The starting design was a nanobody directed at the periplasmic adaptor subunit of a HlyD family efflux transporter from a Phycisphaerales bacterium. It sat against a patch of strands and loops, using its framework as well as its three CDRs. All structures and binding effects here are model predictions, and experiments might show something different.

Target sequence: MSVDQMTEAVAKGILEEVREDRIVLSIPHTDYQLHLVPTVPAAQLQPKLGKRVKGTIHAKALRIHPATGGGRFIEPVWGTPRIVAGKVLSADPEQKHAVIDLTVPFVVRTMDEQVFDGIIEPGRLVNFYVETGSSFTPLDG

Starting nanobody: EVQLVESGGGLVQAGGSLRLSCVASGINISENGMAWYRQPPGNERDWVATILGDITLYADSVKGRFTVSRDNAKNTLYLQMNSLEPEDTATYYCWDANNRIWGQGTLVTVSS

Predicted starting complex, target first:
């Protein structure tokens, strides 16, 4: 992932819960409480409980669709992300991922057969299912 | 002047059925992520179902018993609830995920 893609991919939230198999990240100015799988041991995150954290959120989509409705959302509002909508920030068709602003940025890996051209391009609006198990990787700090 | 108004709640016996409606005004819901949530007495509000286009998704507790749908011509979201159980007793809320607007709720009481 390029330096520009890493900057766009930074998610910020408040770390509400830490467990070995799950964290809860609340997103400021929203009702969202995202249940995410940590990619690091809980002990590394425990000191940040109740505090602001930065990291990247990674999800896997089956098929990403053009959206005609406006807005950005994550459903359900609290729980594991399942249905999402937002705006493409960057796309990498060779590596089969995109950074998408779903109110908070997600790095989304697509299926190998996904057509990017005309669909997953910067500025485009998209919606899609995400598989369960979206993860959180903390950035230093 | 955006409103979501739920209706269709009431008292129903276990095993029965009920259909909830959510009429939207001030917005067009046809292309939005629309959802039902419920708040059991004394508990937090829980997700029930979401619809976006032809895509539907259900909480495990209601899958196979509840069906979310909409009628775009009437700008109305529906929840068909079958095989109701006392655990389904809750205030049911309509949610527009795009506009982040809640309805005011409709009470469903399922008696044994």
């Amino acid at each position: 992932m390029s330096v520009d893609q890493m900057t766009e991919a930074v998610a910020k939230g408040i770390l509400e819960e830490v467990r070995e198999d799950r964290i809860v990240l609340s997103i400021p100015h929203t009702d969202y409480q995202l249940h995410l799988v940590p990619t690091v041991p809980a002990a590394q995150l425990q000191p940040k409980l109740g505090k602001r954290v930065k990291g990247t959120i990674h999800a896997k989509a089956l098929r990403i669709h053009p959206a005609t409705g406006g807005g950005r959302f994550i459903e359900p509002v609290w729980g594991t992300p399942r249905i999402v909508a937002g705006k493409v920030l960057s796309a990498d068709p060779e590596q089969k991922h995109a950074v998408i602003d779903l109110t908070v940025p997600f790095v989304v890996r697509t299926m190998d057969e996904q057509v990017f051209d005309g669909i997953i391009e910067p500025g485009r609006l998209v919606n899609f299912y995400v598989e369960t198990g979206s993860s959180f990787t903390p950035l230093d700090g | 002047e955006v409103q979501l108004v739920e209706s269709g709640g009431g008292l129903v016996q276990a095993g029965g059925s009920l259909r909830l409606s959510c009429v939207a005004s001030g917005i067009n819901i046809s292309e939005n992520g629309m959802a039902w949530y419920r708040q059991p007495p004394g508990n937090e509000r829980d997700w029930v179902a979401t619809i976006l286009g032809d895509i539907t998704l259900y909480a495990d507790s209601v899958k196979g018993r509840f069906t979310v749908s909409r009628d775009n011509a009437k700008n109305t979201l529906y929840l068909q609830m079958n095989s109701l159980e006392p655990e389904d007793t809750a205030t049911y809320y309509c949610w527009d995920a795009n506009n982040r607007i809640w309805g005011q709720g409709t009470l469903v009481t399922v008696s044994s």

Residues are numbered sequentially along each chain, without an antibody numbering scheme. The binder's Tyr37, Thr50 and Trp95 all hydrogen-bonded to the target's Glu75, while its framework residues Tyr37, Arg45, Trp47, Trp95 and Trp102, together with the base of CDR3, lay along the target loop from Pro76 to Trp78. CDR2 covered the target's Phe73, Arg82, Ile83, Asn127 and Tyr129. CDR1 reached the target's Thr68, and CDR3 met its Gly70, Phe73 and Thr103. Every swap below was made in the binder.

In the first round, Glu31Val/Thr50Arg was predicted to bind far more weakly than the starting design. Glu31 in CDR1 had hydrogen-bonded to the target's Thr68, and Thr50 in CDR2 had hydrogen-bonded to its Glu75 while resting against Ile83. The variant had no reliable pose, so its contacts could not be read. Arginine might seem a natural partner for glutamate, but it was probably too long for a site that threonine already reached.

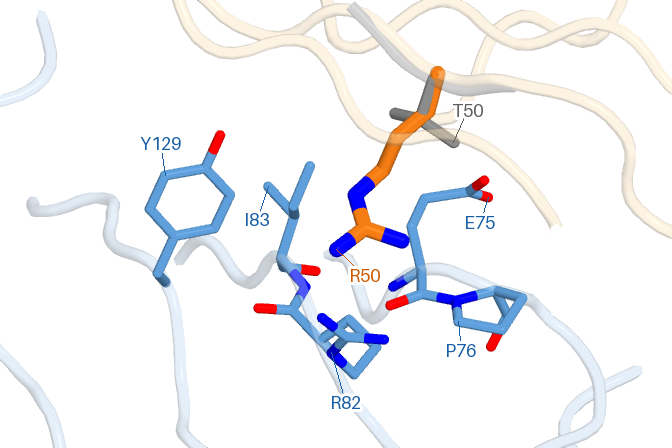
Thr50Arg laid onto the earlier pose near the target's Glu75, Arg82 and Ile83, with the old side chain gray, the new one orange and target residues blue. Here and below, any dashes link polar atoms that lie close in one sampled model; the discussion ignores those that don't recur across predictions.

Gly33Asn/Thr50Gly, in the second round, appeared in the model to impair binding severely. Gly33 in CDR1 had only grazed the target's Phe73, and the variant could not be placed with confidence. Glycine at 50 removed the hydroxyl that bonded to the target's Glu75, while asparagine at 33 added bulk where there may have been little room. Either could have caused the loss.

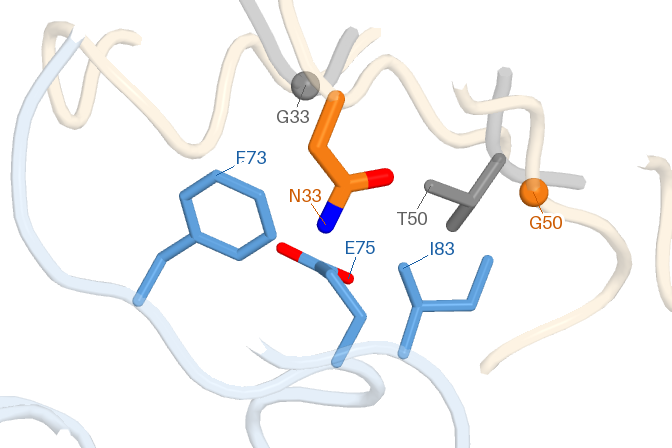
Thr50Gly and Gly33Asn beside the target's Phe73, Glu75 and Ile83.

The third round, Glu31Asp/Leu52Arg, was a large regression in predicted binding. Leu52 in CDR2 had nestled among the target's Phe73, Ile83 and Asn127, and no dependable pose emerged after the swaps. Aspartate merely shortened the acid at 31, so a long, charged arginine on a largely hydrophobic patch was the likelier cause.

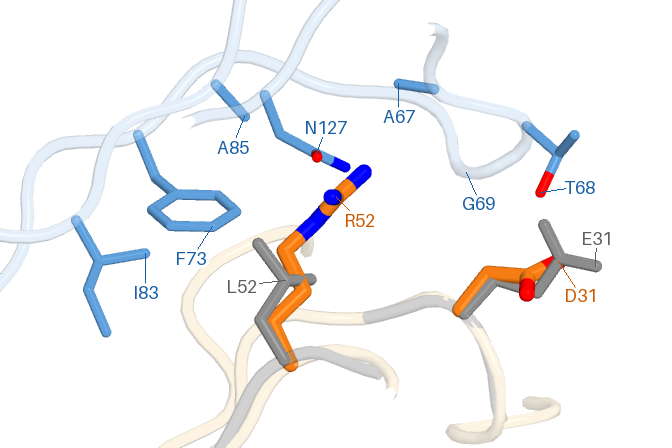
Leu52Arg and Glu31Asp laid onto the earlier pose, with the target's Thr68, Phe73, Ile83 and Asn127.

Computed binding strength for Leu57Gly/Ala97Glu, in round four, was far lower than for the starting design. Leu57 in CDR2 had leaned on the target's Arg82 and Ile83, and Ala97 in CDR3 on its Phe73 and Glu75. The variant's placement was uncertain, but a glutamate at 97 would plausibly have been crowded there and repelled by the target's Glu75.

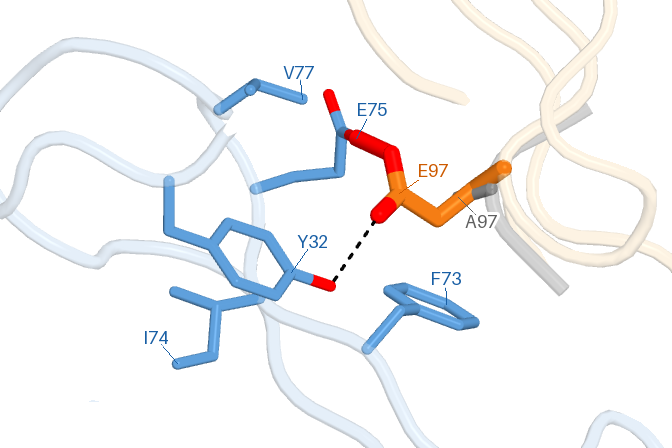
Ala97Glu next to the target's Phe73, Glu75 and Val77.

Round five introduced Glu31Thr/Thr56Ile, which strengthened predicted binding and became the best design so far. Thr31 still lay against the target's Thr68, though without the glutamate's hydrogen bond. In CDR2, the backbone of Thr56 had bonded to the target's Tyr129, whereas Ile56 made no lasting contact. These contacts did not explain the gain.

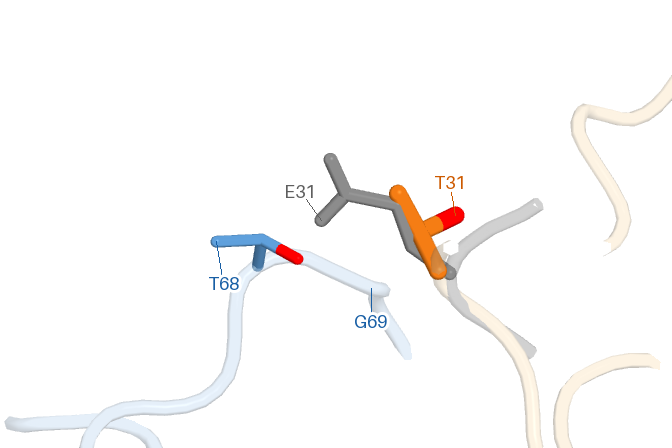
Glu31Thr beside the target's Thr68 and Gly69.

With Asn32Gln/Ile55Leu added in round six, the binder was expected to hold the target more tightly, and both swaps were carried forward. Asn32 in CDR1 had only brushed the target's Gly69, and Gln32 had no consistent partner. The visible change was in CDR2, where Ile55 had rested on the target's Tyr129 and Leu55 also reached Ile83 and Phe128. The backbone hydrogen bond from binder position 56 to Tyr129 returned as well. Leucine branches farther from the backbone than isoleucine, which may have let it settle deeper among these nonpolar and aromatic residues.

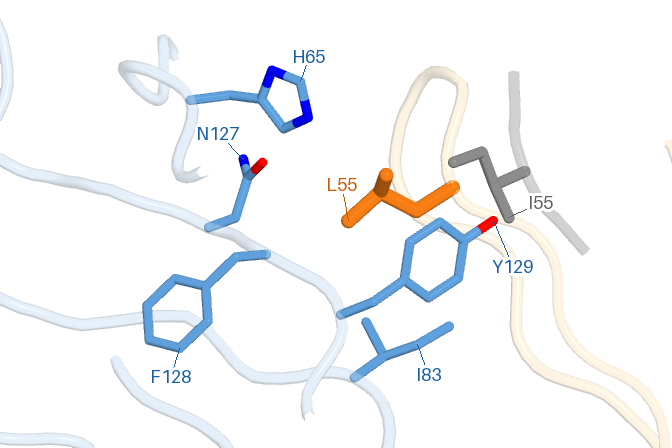
Ile55Leu among the target's His65, Ile83, Asn127, Phe128 and Tyr129.

Ile56Leu/Leu57Gly, in round seven, appeared to have little effect on modelled binding and was not kept. Leu56 preserved the backbone bond to the target's Tyr129. Gly57 gave up the leucine's contact with the target's Arg82 and only skimmed Ile83. That packing therefore seemed dispensable, which pointed to Ala97Glu as the main problem in round four, although the background had since changed.

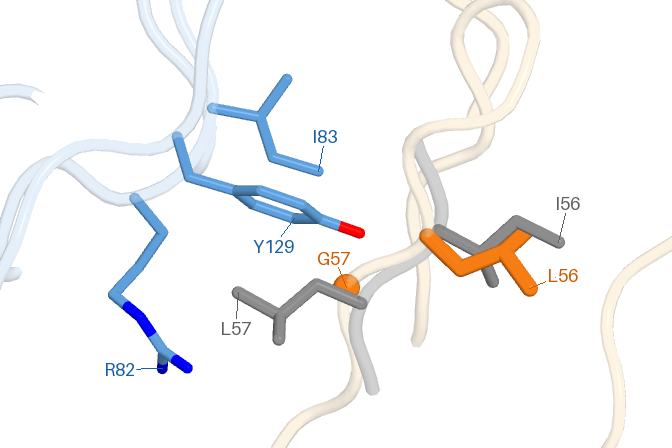
Ile56Leu and Leu57Gly near the target's Arg82, Ile83 and Tyr129.

Round eight, Ile56Pro/Arg100Trp, marked a steep predicted decline from the best design so far. Ile56 had bonded through its backbone to the target's Tyr129, and Arg100 in CDR3 had hydrogen-bonded to the target's Thr103. No trustworthy pose was found. Proline lacks an amide hydrogen and restricts the backbone, so it may have disturbed CDR2, but the bulky tryptophan could equally have been responsible.

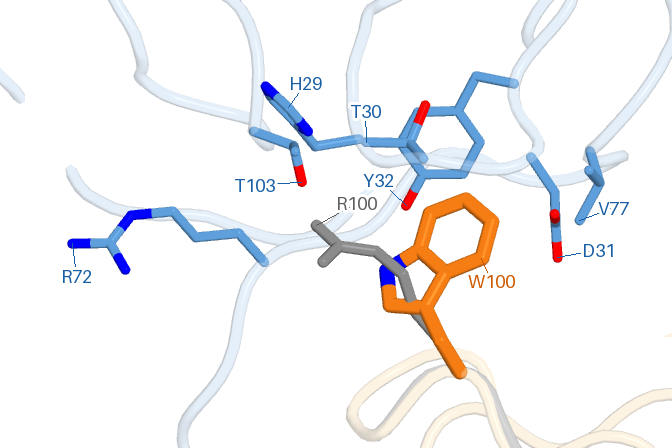
Arg100Trp laid onto the earlier pose near the target's His29, Thr30, Tyr32, Arg72 and Thr103.

For Ala97Leu/Arg100Ser in round nine, predicted affinity was much lower than for the best design so far, and the pose was again unresolved. Serine was probably too short to keep the arginine's bond to the target's Thr103, and leucine had to fit where alanine met the target's Phe73 and Glu75. Both larger residues tried at 97, charged and nonpolar, had accompanied large losses, suggesting a shortage of space.

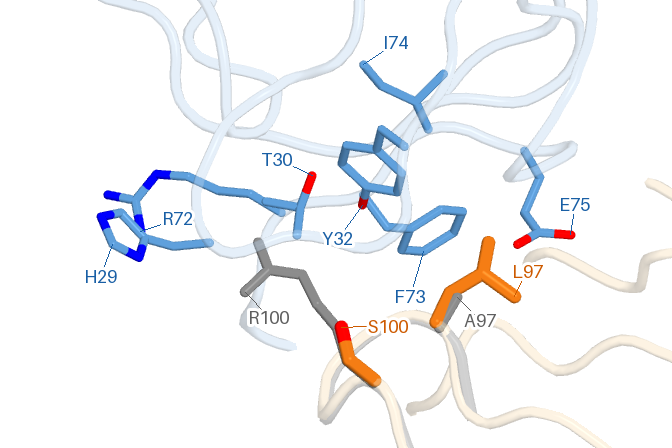
Ala97Leu and Arg100Ser laid onto the earlier pose, with the target's Tyr32, Arg72, Phe73 and Glu75.

Leu52Val/Asn98Ser, in round ten, strengthened computed binding and became the best design so far. Val52 kept the leucine's contacts with the target's Phe73, Ile83 and Asn127. In CDR3, Ser98 kept the asparagine's hydrogen bond to the backbone of the target's Gly70, but packed against that glycine instead of Phe73. Elsewhere, the binder's Thr31 formed a backbone-to-backbone bond with Gly70, its Leu55 reached the target's His65, and its Leu57 met Tyr129. The smaller side chains may have let the loops sit closer. The binder's Arg100 lost its bond to the target's Thr103, so that bond did not seem essential.

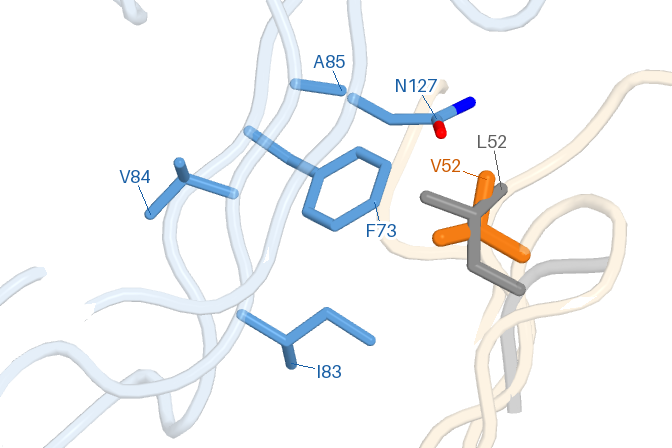
Leu52Val against the target's Phe73, Ile83 and Asn127.

In round eleven, one would have expected Val52Leu/Leu55Ile to bind more weakly than the best design so far, and it was set aside. Both positions had reverted to their starting residues. Leu52 touched the target's Phe73 and Asn127 but missed Ile83, while Ile55 kept Ile83, Phe128 and Tyr129 but lost His65 and Asn127. The binder's Leu57 picked up Ile83, apparently without making up the difference. Valine and leucine seemed the better-fitting pair at 52 and 55, though their contributions could not be separated.

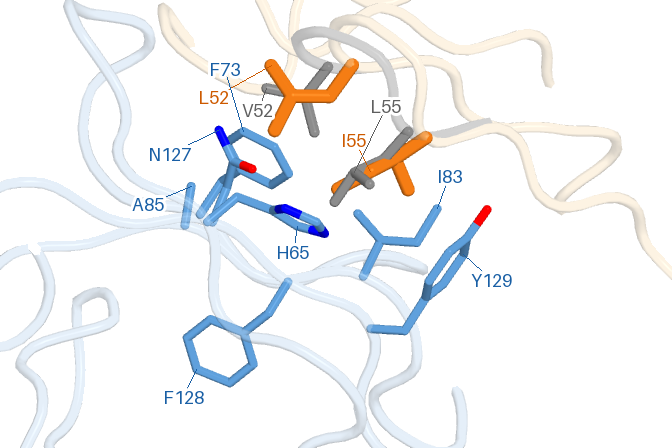
Leu55Ile and Val52Leu among the target's His65, Phe73, Ile83, Asn127, Phe128 and Tyr129.

Leu55Ala/Ile56Tyr, in round twelve, appeared to impair predicted binding. Leu55 had spanned the target's His65, Ile83, Asn127, Phe128 and Tyr129, whereas Ala55 reached only Tyr129. Tyr56 maintained the backbone bond to that residue and added no contact with its ring. The loss most likely came from leaving the pocket around position 55 underfilled.

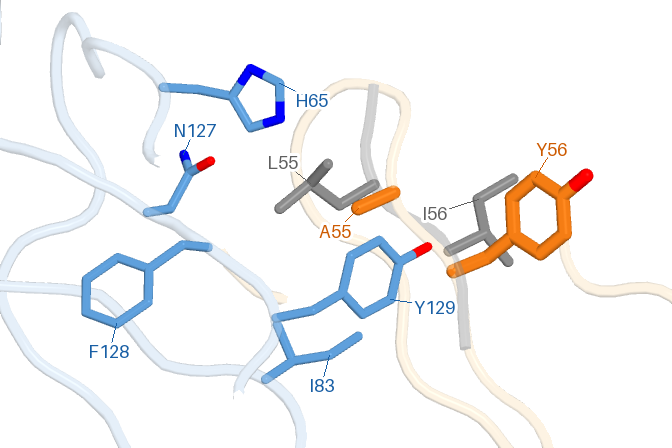
Leu55Ala and Ile56Tyr with the target's His65, Ile83, Asn127, Phe128 and Tyr129.

Round thirteen, Gly33Ala/Leu55Thr, was a major computed setback against the best design so far. Thr55 retained only the target's Tyr129, and Ala33 now pressed on the target's Phe73, which glycine had scarcely touched. Packing was also lost between the binder's Tyr37 and the target's Glu75, between Thr50 and the target's Ile83, and between Val52 and the target's Asn127. The added methyl at 33 may have wedged the surfaces apart, compounding the effect of a short, polar residue at 55.

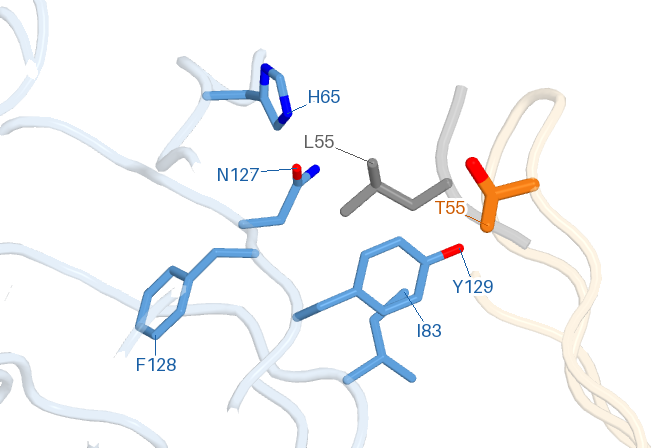
Leu55Thr beside the target's His65, Ile83, Asn127, Phe128 and Tyr129.

Modelled binding strength for Ile56Val/Ser98Ala, in round fourteen, was about level with the best design so far, which stayed in place. Val56 kept the backbone bond to the target's Tyr129. Ala98 lost the hydrogen bond to the target's Gly70 and rested on Gly71 instead, while contact with the target's Ile83 passed from the binder's Leu55 to its Leu57. The serine hydroxyl thus seemed optional, and small size may have mattered more.

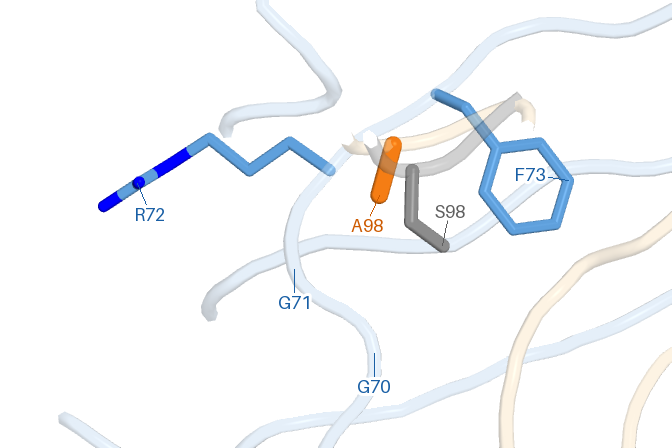
Ser98Ala along the target's Gly70, Gly71, Arg72 and Phe73.

Round fifteen brought Leu55Gly/Ile56Thr, which weakened predicted binding and was not adopted. Gly55 hardly reached even the target's Tyr129, while Thr56 held the same backbone bond as isoleucine. As with alanine, the missing leucine side chain was the probable cause. Since even glycine did less harm than the swaps of round thirteen, suspicion there grew around Gly33Ala.

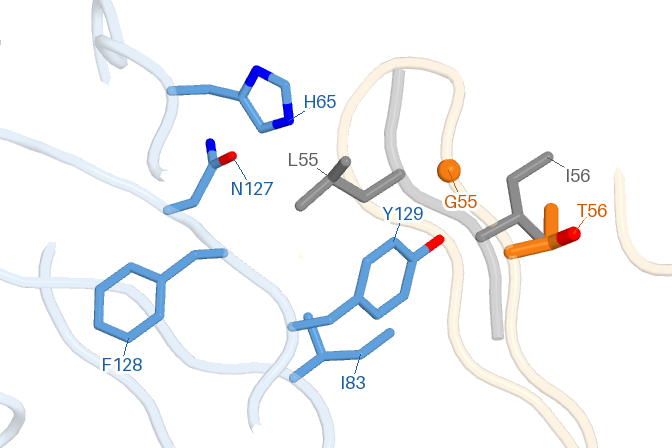
Leu55Gly and Ile56Thr near the target's His65, Ile83, Asn127, Phe128 and Tyr129.

The Gln32His/Ile56Thr variant of round sixteen was expected to bind about as tightly as the best design so far and did not replace it. His32, like the glutamine, made only glancing contact with the target's Gly70, and Thr56 again bonded through its backbone to the target's Tyr129. This apparent tolerance of Thr56 supported attributing the previous round's loss to Leu55Gly.

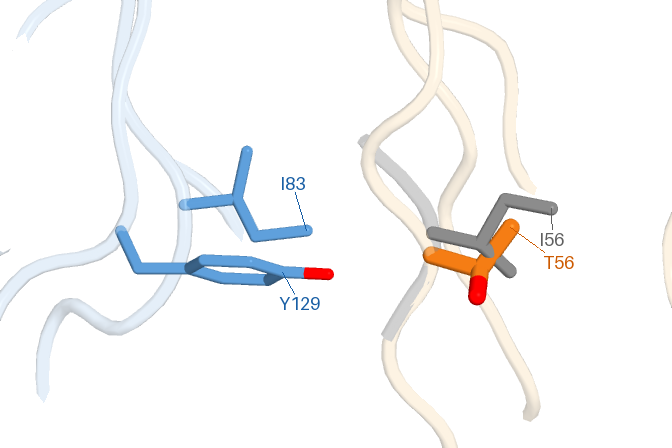
Ile56Thr beside the target's Ile83 and Tyr129.

The best design overall came from round ten and carried Glu31Thr/Asn32Gln/Leu52Val/Ile55Leu/Thr56Ile/Asn98Ser. It was predicted to bind far better than the start, and its interface was modelled with confidence.

Final nanobody: EVQLVESGGGLVQAGGSLRLSCVASGINISTQGMAWYRQPPGNERDWVATIVGDLILYADSVKGRFTVSRDNAKNTLYLQMNSLEPEDTATYYCWDASNRIWGQGTLVTVSS

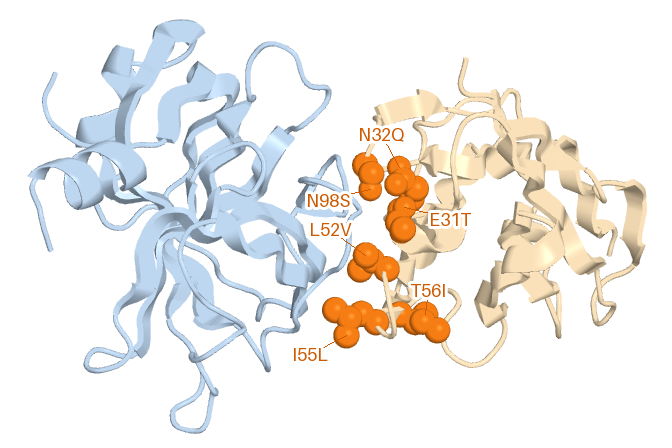
The whole final complex, with the target pale blue, the binder pale orange and the side chains that differ from the start as orange spheres.

The predictions favored a binder that kept Tyr37, Thr50 and Trp95 as hydrogen-bonding partners for the target's Glu75, with Arg45, Trp47 and Trp102 against the target's Pro76 and Trp78. Of these, only Thr50 was varied, so the case for the others rested on their contacts. In CDR2, the preference was for a compact hydrophobic valine at 52, against the target's Phe73 and Ile83, and for leucine at 55, filling the pocket between the target's His65, Ile83 and Asn127 to Tyr129. Binder position 56 worked through its backbone and accepted several side chains, while 32 and 57 also seemed forgiving. Near the target's Gly70, the favored residues were threonine at 31 and a small serine or alanine at 98.

Because swaps always came in pairs, the warnings are inferences. The predictions argued against enlarging the binder's Gly33 or Ala97 beside the target's Phe73, placing arginine at 50 or 52, removing the Thr50 side chain, shrinking Leu55 or putting proline at 56. Both replacements of Arg100 accompanied large predicted losses, but each had another plausible cause, leaving its role unsettled.